# Fitting a minibinder to the helices and loops of a sulfotransferase

The surface covered by this binder ran along a helical stretch of the target, where aromatic and aliphatic side chains alternate with lysines, and continued across several neighbouring loops. The target was a sulfotransferase family 2 domain-containing protein from Reichenbachiella sp., possibly just one domain of it, and the binder was an 81-residue minibinder.

Target sequence: MEGMVAQHKAEALRLRDDLYFRKLKLFKYRIKNWYQPHRLEWSFVPFYAHKCIFVHIPKAAGIAISQSLFNNLGGGHETIQYYQEILKPSDFEHFYKFTIVRNPWDRLHSAYEYLKSGGFGPNDKTWFLNNLSTFKNFEDFVLNWLSKENSNAYIHFNPQVNFLKDQHGKINFDLIGRYETLSDDVDQIKQRLNIPHKLQNKNVNLKKRNYQEAYTKKMIEKVESVYSDDVKIFNYKFQ

Starting binder: MTEEEFDRAADQLDDEFQARSREINEQLNEAQKAGLGDLDDDAGLDAVAALVPPDVRADLMRQMEENIEDLFRRLDEVAAQ

Predicted starting complex, target first:
Amino acid sequence: MEGMVAQHKAEALRLRDDLYFRKLKLFKYRIKNWYQPHRLEWSFVPFYAHKCIFVHIPKAAGIAISQSLFNNLGGGHETIQYYQEILKPSDFEHFYKFTIVRNPWDRLHSAYEYLKSGGFGPNDKTWFLNNLSTFKNFEDFVLNWLSKENSNAYIHFNPQVNFLKDQHGKINFDLIGRYETLSDDVDQIKQRLNIPHKLQNKNVNLKKRNYQEAYTKKMIEKVESVYSDDVKIFNYKFQ
Amino acid sequence: MTEEEFDRAADQLDDEFQARSREINEQLNEAQKAGLGDLDDDAGLDAVAALVPPDVRADLMRQMEENIEDLFRRLDEVAAQ
């Protein structure tokens, strides 16, 4: 009986130590992902301050949103699954989850032009040179490079649903705003979060109508096929 | 210490860490405020970093590193109880 009691106590201590080690490790992992030397300006601090999660899809006006809501750049291009991993479960469950989506044809054109003009930093430039520089123009890129497989090869081309789907393939957001109605959607978000609003959308975007002019019918159909989930789930049409 | 007692202590430390992080982030936001509205949607970290004087940015990063080190030290102390 004494040996059995001692064995149970030793196991209980081991289990307690394992619990604290896992919890401490997860807590430190969460903090390390919040703080990265090159990402101070992409702080998650506003998410806690406003009890919200903004999933910033590349090329979908994330800087304009972050400036208007948080006076900073927000949390970068992390997925909803990443936030579920690093936030306390109760915070993730209760935080107001929102994102902005963009017309897939418009977004693809924006991503191509962004990378062609050098993108951000050496990684984008190197990737463009190694993968896309041999294509003559946007049409050649769409018809001869773009595919479901290749769309997953670089973050700027990833389907928007990949940022939004949880581990079960479901999209559970409190608001899915649109680049095309950004001002109205930001007003709705500010009202929900009790944030005074003045959206200053100072982008140097090229003319919005120019994306349609870059497309032939064959290109339109190719993009619709490759980004079929974005088109279907967000109810987009080429317009 | 019970699992629940550890969780409450860790939550308290997290709340203090978040409050300090907000103070640091507000100083950063204020320092970059004048130029941030002129950035395009494609701007990266280098363009944003250029809005803040290097010595100001270095000081805020040091404060954040200290905030993290303090949190981890205090978490280790709680776990050892």

Nothing here was measured in a lab: the structures and the effects on binding are all computational predictions. A script chose the substitutions, always in the binder, and each variant was built from and compared with the best design so far.

## The first helix and the N-terminus

The first variant carried Q18→M, in the binder's first helix, and predicted binding was weaker. Methionine gave up glutamine's hydrogen-bonding amide, but neither this variant nor the start could be placed reliably on the target, so no contact explained the result.

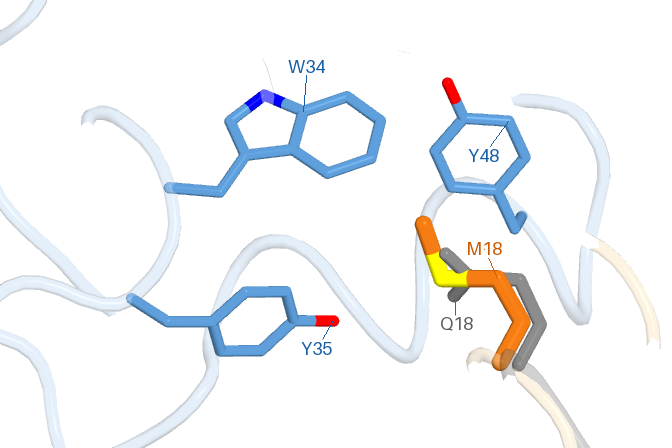
Q18→M near target W34, Y35 and Y48, with the old side chain gray, the new one orange and target residues blue. Dashes in these pictures mark polar contacts in a single prediction; the text counts only contacts that most of the models share.

T2→E, at the N-terminus, and M64→V, in the third helix, were together predicted to be harmless but no real help. The variant did find a defined position, with E2 grazing target Y20 and V64 against target Y35, yet the starting design was retained.

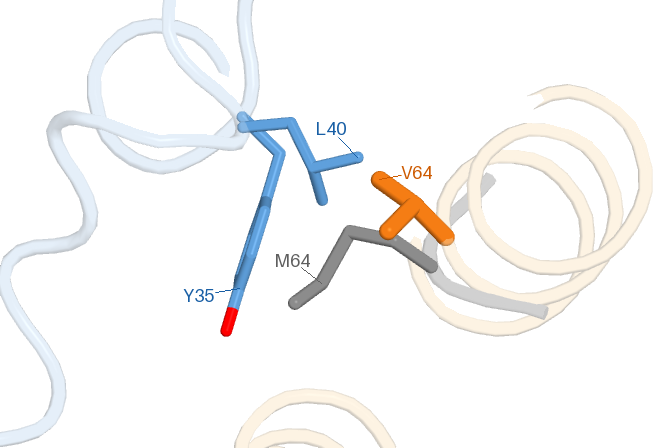
M64→V with target Y35 and L40.

Next came M1→V at the N-terminus and A10→M in the first helix, a pair predicted to be helpful. Where the start had no settled binding mode, the backbone of V1 now hydrogen-bonded to target Y20, and M10 lay against target K23, L24 and F27. Methionine plausibly reached a greasy patch that alanine was too short for, though neither substitution was tested alone. This became the best design so far.

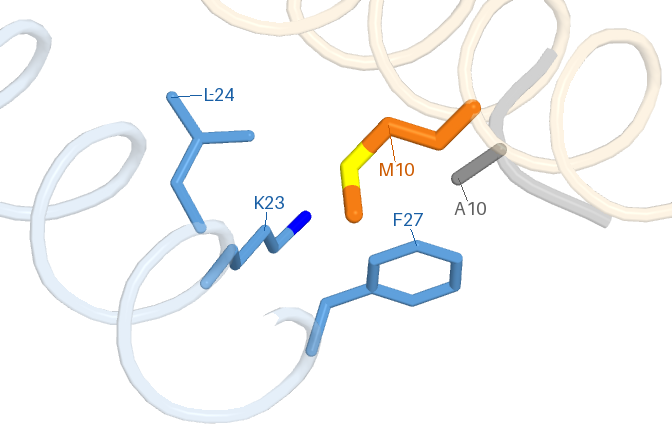
A10→M with target K23, L24 and F27.

## Along the first and third helices

With L28→E and K33→Y, both in the first helix, predicted binding weakened. L28 had rested on target L40 and E41, while K33 had no lasting partner. The variant's placement was uncertain, but a glutamate would have removed hydrophobic packing and put negative charge beside another acid.

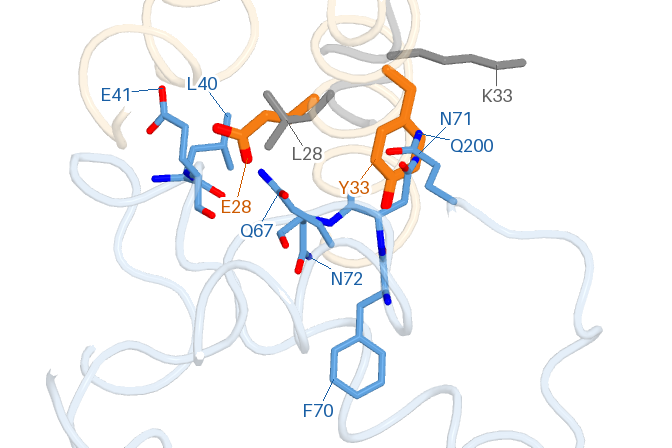
L28→E and K33→Y laid onto the earlier design's pose, near target L40, E41, Q67 and F70.

Combining M10→F in the first helix with M64→R in the third was predicted to be harmful. The methionines had covered the target's K23, L24 and F27 patch and its Y35, respectively, and without them the binder had no dependable position. Either a rigid ring or a new charge may have fitted less well than a flexible, nonpolar chain.

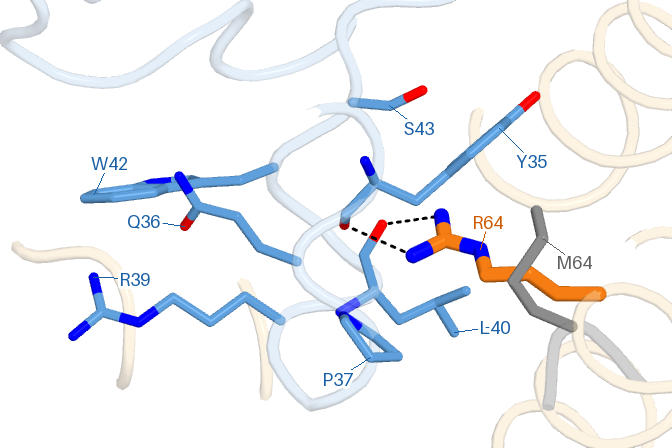
M64→R with target Y35, P37 and L40.

F17→Y in the first helix, together with A79→W near the end of the third, gave weaker predicted binding. F17 had packed against target I31 and Y35, and A79 had only brushed target Y20 and L24. No clear binding mode emerged, possibly because the hydroxyl was awkward to bury or the tryptophan too bulky.

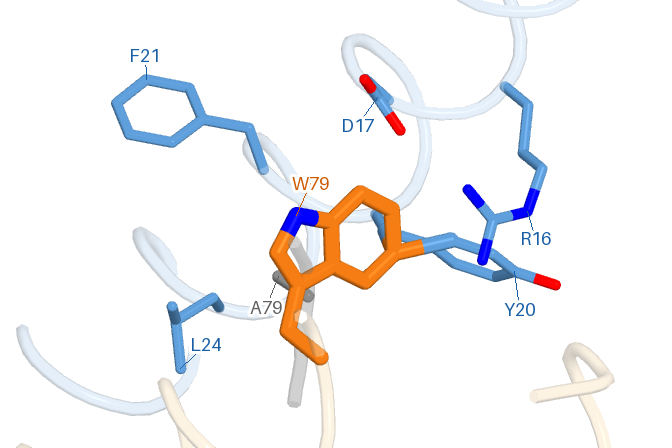
A79→W with target R16, Y20 and L24.

A variant with two new tyrosines, N29→Y in the first helix and F72→Y in the third, was predicted to bind more weakly. Y29 packed on target N71, which the asparagine had only skimmed. Y72 kept phenylalanine's packing on target K28 and I31 and hydrogen-bonded to the K28 backbone, but lost touch with target K32. These mixed changes did not clearly explain the decline.

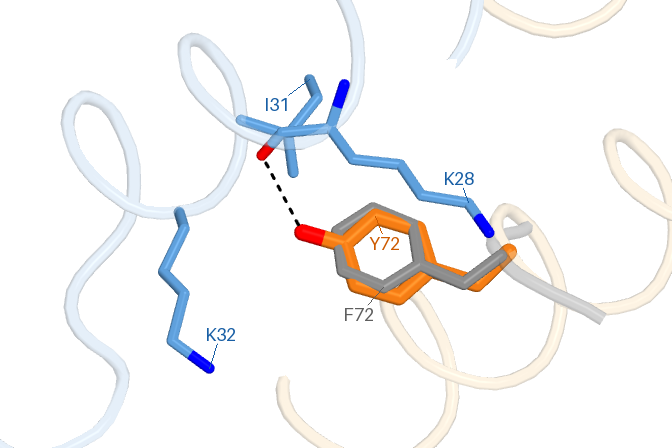
F72→Y with target K28, I31 and K32.

On its own, Q32→E in the first helix was predicted to be harmful. The glutamine had sat lightly against target E41, N71 and N72, and the variant could not be placed with confidence. Since the two side chains are almost the same shape, repulsion from target E41 was a likely cause.

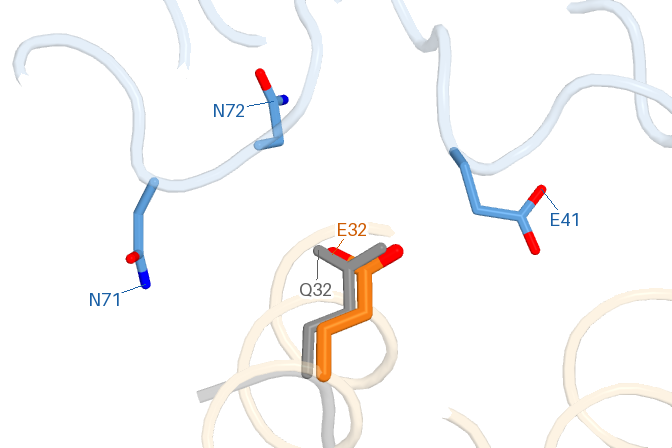
Q32→E laid onto the earlier design's pose, beside target E41, N71 and N72.

Predicted binding also fell with N25→F in the first helix and A79→I in the third. F25 extended the asparagine's contact with target V45 to Y35, L40 and S43, and I79 settled on target L24. Elsewhere, binder L36 gained target L73 while binder E3 left target L19. The broader hydrophobic coverage offered no obvious reason for the loss.

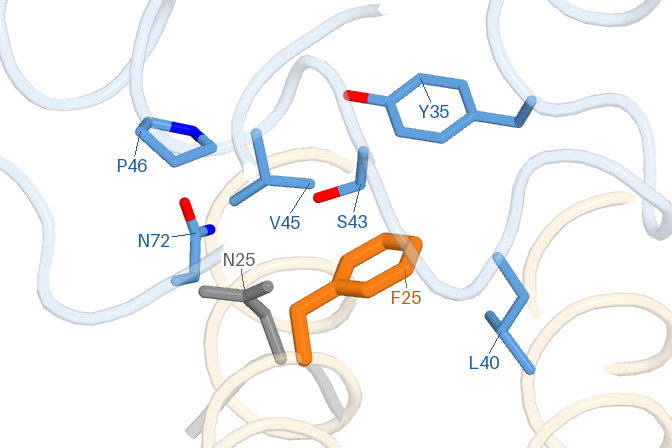
N25→F with target Y35, L40, S43 and V45.

The pairing of M10→W in the first helix and D76→Y in the third made predicted binding much weaker, and the binder's position became unclear. Tryptophan may have crowded the target patch around L24 and F27 where methionine had fitted. Tyrosine, meanwhile, could not replace the salt bridge from D76 to target K28.

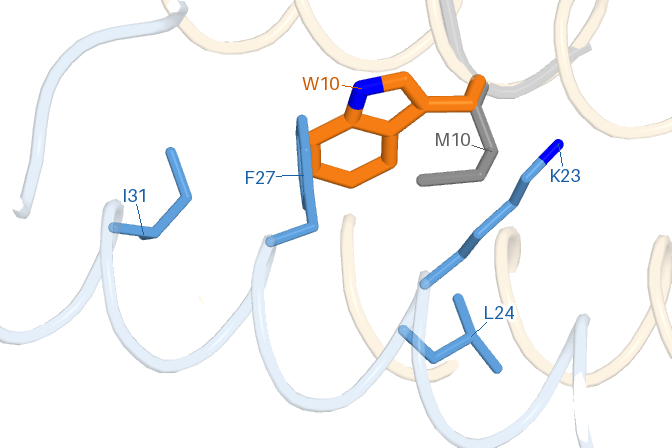
M10→W laid onto the earlier design's pose, with target K23, L24, F27 and I31.

D42→G, in the loop after the first helix, and F72→G, in the third helix, were predicted to be very harmful. D42 had made only glancing contact with target K59 and Y114, whereas F72 had packed against target K28, I31 and K32. The variant lacked a reliable placement. Losing the ring and putting glycine into a helix were plausible costs, although the loop substitution may have contributed.

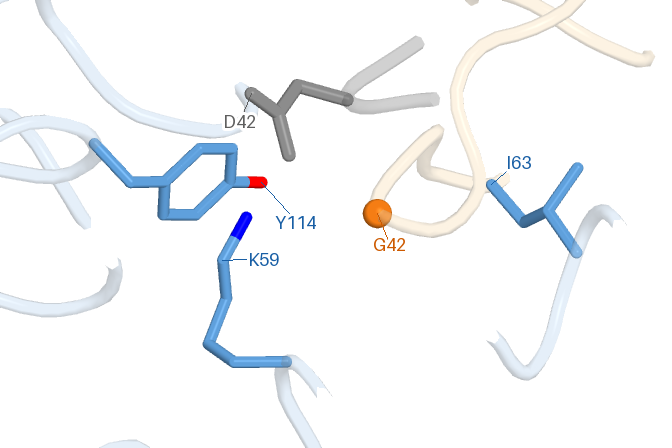
D42→G laid onto the earlier design's pose, near target K59, I63 and Y114.

Back in the first helix, Q18→A alone weakened predicted binding. In the best design so far, Q18 hydrogen-bonded to target Y35, and with alanine no well-defined complex formed. Neither alanine nor the earlier methionine could offer that amide, suggesting that the hydrogen bond mattered.

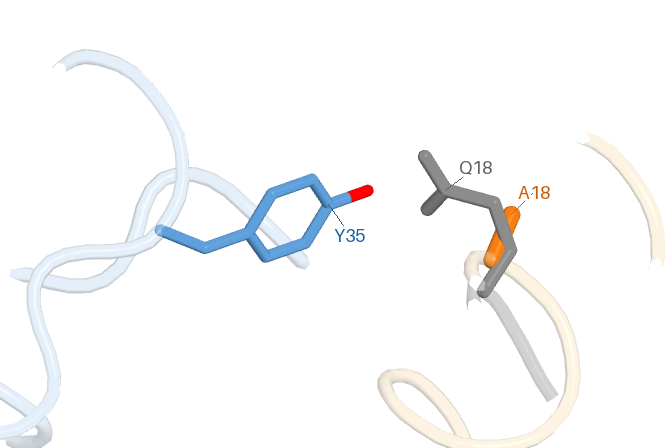
Q18→A with target Y35.

## The second helix and the two ends of the first

A49→S, in the binder's second helix, made predicted binding much stronger. Alanine had just grazed target E41, and serine had no steady partner at all. The gains appeared elsewhere: binder N29, L36 and D41 packed on target N71, L73 and A61, respectively, while binder L45 left target W42. The serine may have subtly reseated this end of the binder, but its own contacts gave no explanation. It was carried forward.

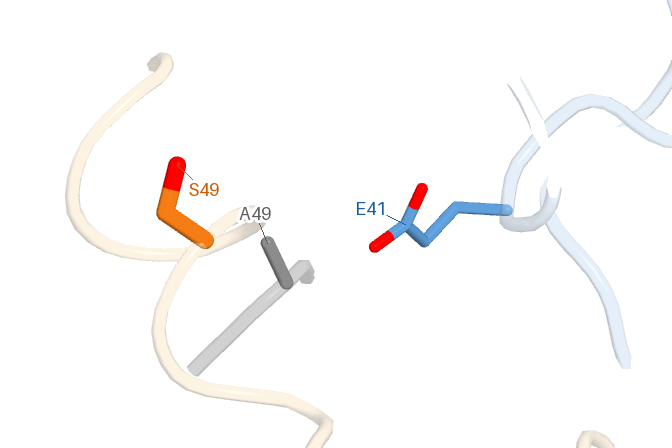
A49→S with target E41.

Q18→F and G37→S, in the middle and at the end of the first helix, were predicted to do substantial harm. F18 packed on target I31, W34 and Y48 but gave up the hydrogen bond to target Y35. S37 lost the backbone hydrogen bond that glycine had made to target N203. Although binder L45 regained target W42, binder F17 and S21 came off target Y35, and binder F6 off target L24, suggesting a displaced helix.

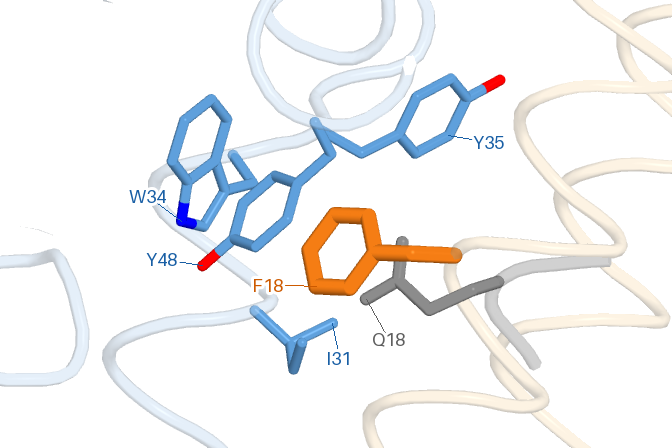
Q18→F with target I31, W34, Y35 and Y48.

Predicted binding strengthened with F6→L in the first helix and G44→R in the loop before the second. Leucine kept phenylalanine's packing on target Y20 and L24, and binder E3 shifted from target L19 to K23, which F6 had touched. Glycine had barely met target G119 and F120, whereas arginine hydrogen-bonded to target S117 and the backbones of S117 and G119. Its long side chain, rich in hydrogen-bond donors, seemed suited to that loop, though the credit could not be divided. Both substitutions were kept.

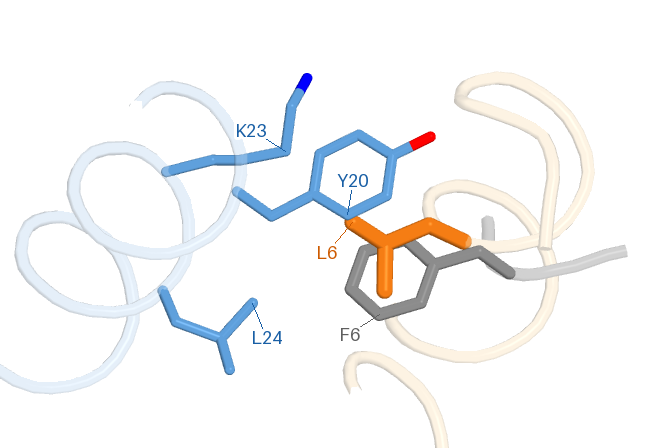
F6→L with target Y20, K23 and L24.

## Around the target's E41

The single substitution R57→Y, in the third helix, left predicted binding far weaker. Arginine had formed a salt bridge with target E41, hydrogen-bonded to the backbone of target H38 and lain along target L40. With tyrosine the binder had no trustworthy placement, probably because a neutral ring could not reproduce that combination of charge and reach.

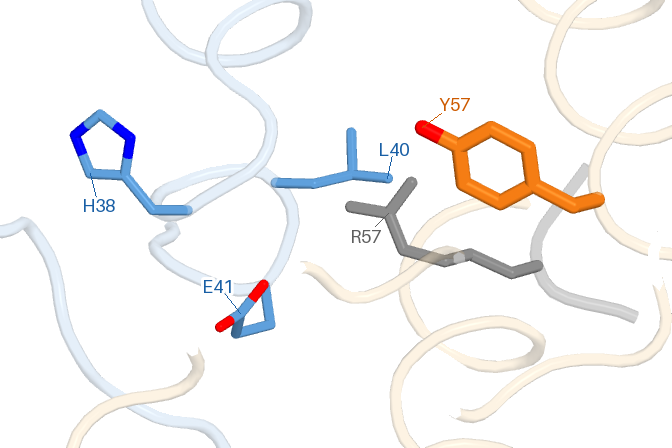
R57→Y with target H38, L40 and E41.

Q32→M and D38→G, toward the end of the first helix, were predicted to be helpful. Methionine dropped glutamine's hydrogen bond to the target N71 backbone, but kept its packing on target N72 and added E41. Unlike the earlier glutamate, it brought no charge to that acidic neighbour. D38 had only brushed target K202, and glycine made no lasting contact. Hydrogen bonds from binder N25 to target N72 and binder R57 to target H38 also disappeared, so the contacts explained the gain only partly. The pair was kept.

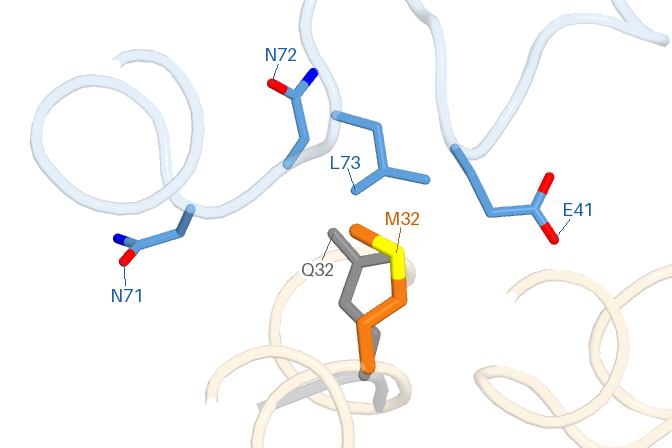
Q32→M with target E41, N71, N72 and L73.

## The whole interface

The best design overall carried M1→V, F6→L, A10→M, Q32→M, D38→G, G44→R and A49→S. Its predicted binding was much stronger than that of the start, and its interface was modelled with confidence.

Final binder: VTEEELDRAMDQLDDEFQARSREINEQLNEAMKAGLGGLDDDARLDAVSALVPPDVRADLMRQMEENIEDLFRRLDEVAAQ

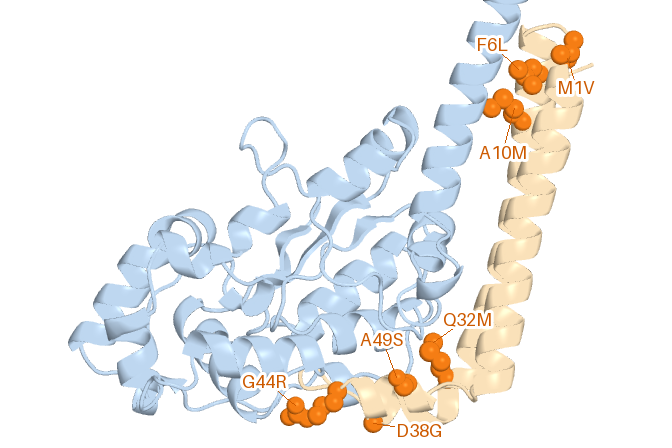
The final complex, with the target pale blue, the binder pale orange and the side chains that differ from the start as orange spheres.

The predictions favored a hydrophobic strip along the target's helical face: binder L6 and M10 over target Y20, L24 and F27, binder F17 and F72 around target I31, binder M64 on target Y35 and binder L28 on target L40. Extra bulk was no shortcut, since variants with larger side chains at binder positions 10, 25 or 79 had weaker predicted binding, though each included another substitution.

Among polar contacts, single substitutions most clearly supported the binder's glutamine at 18, facing target Y35, and its arginine at 57, facing target E41. Binder D76 opposite target K28 and binder R44 at the target's S117 loop also belonged to the favored design, with less direct evidence. Near target E41, the predictions favored serine at binder position 49 and an uncharged side chain at 32, and argued against acids at 32 and probably 28.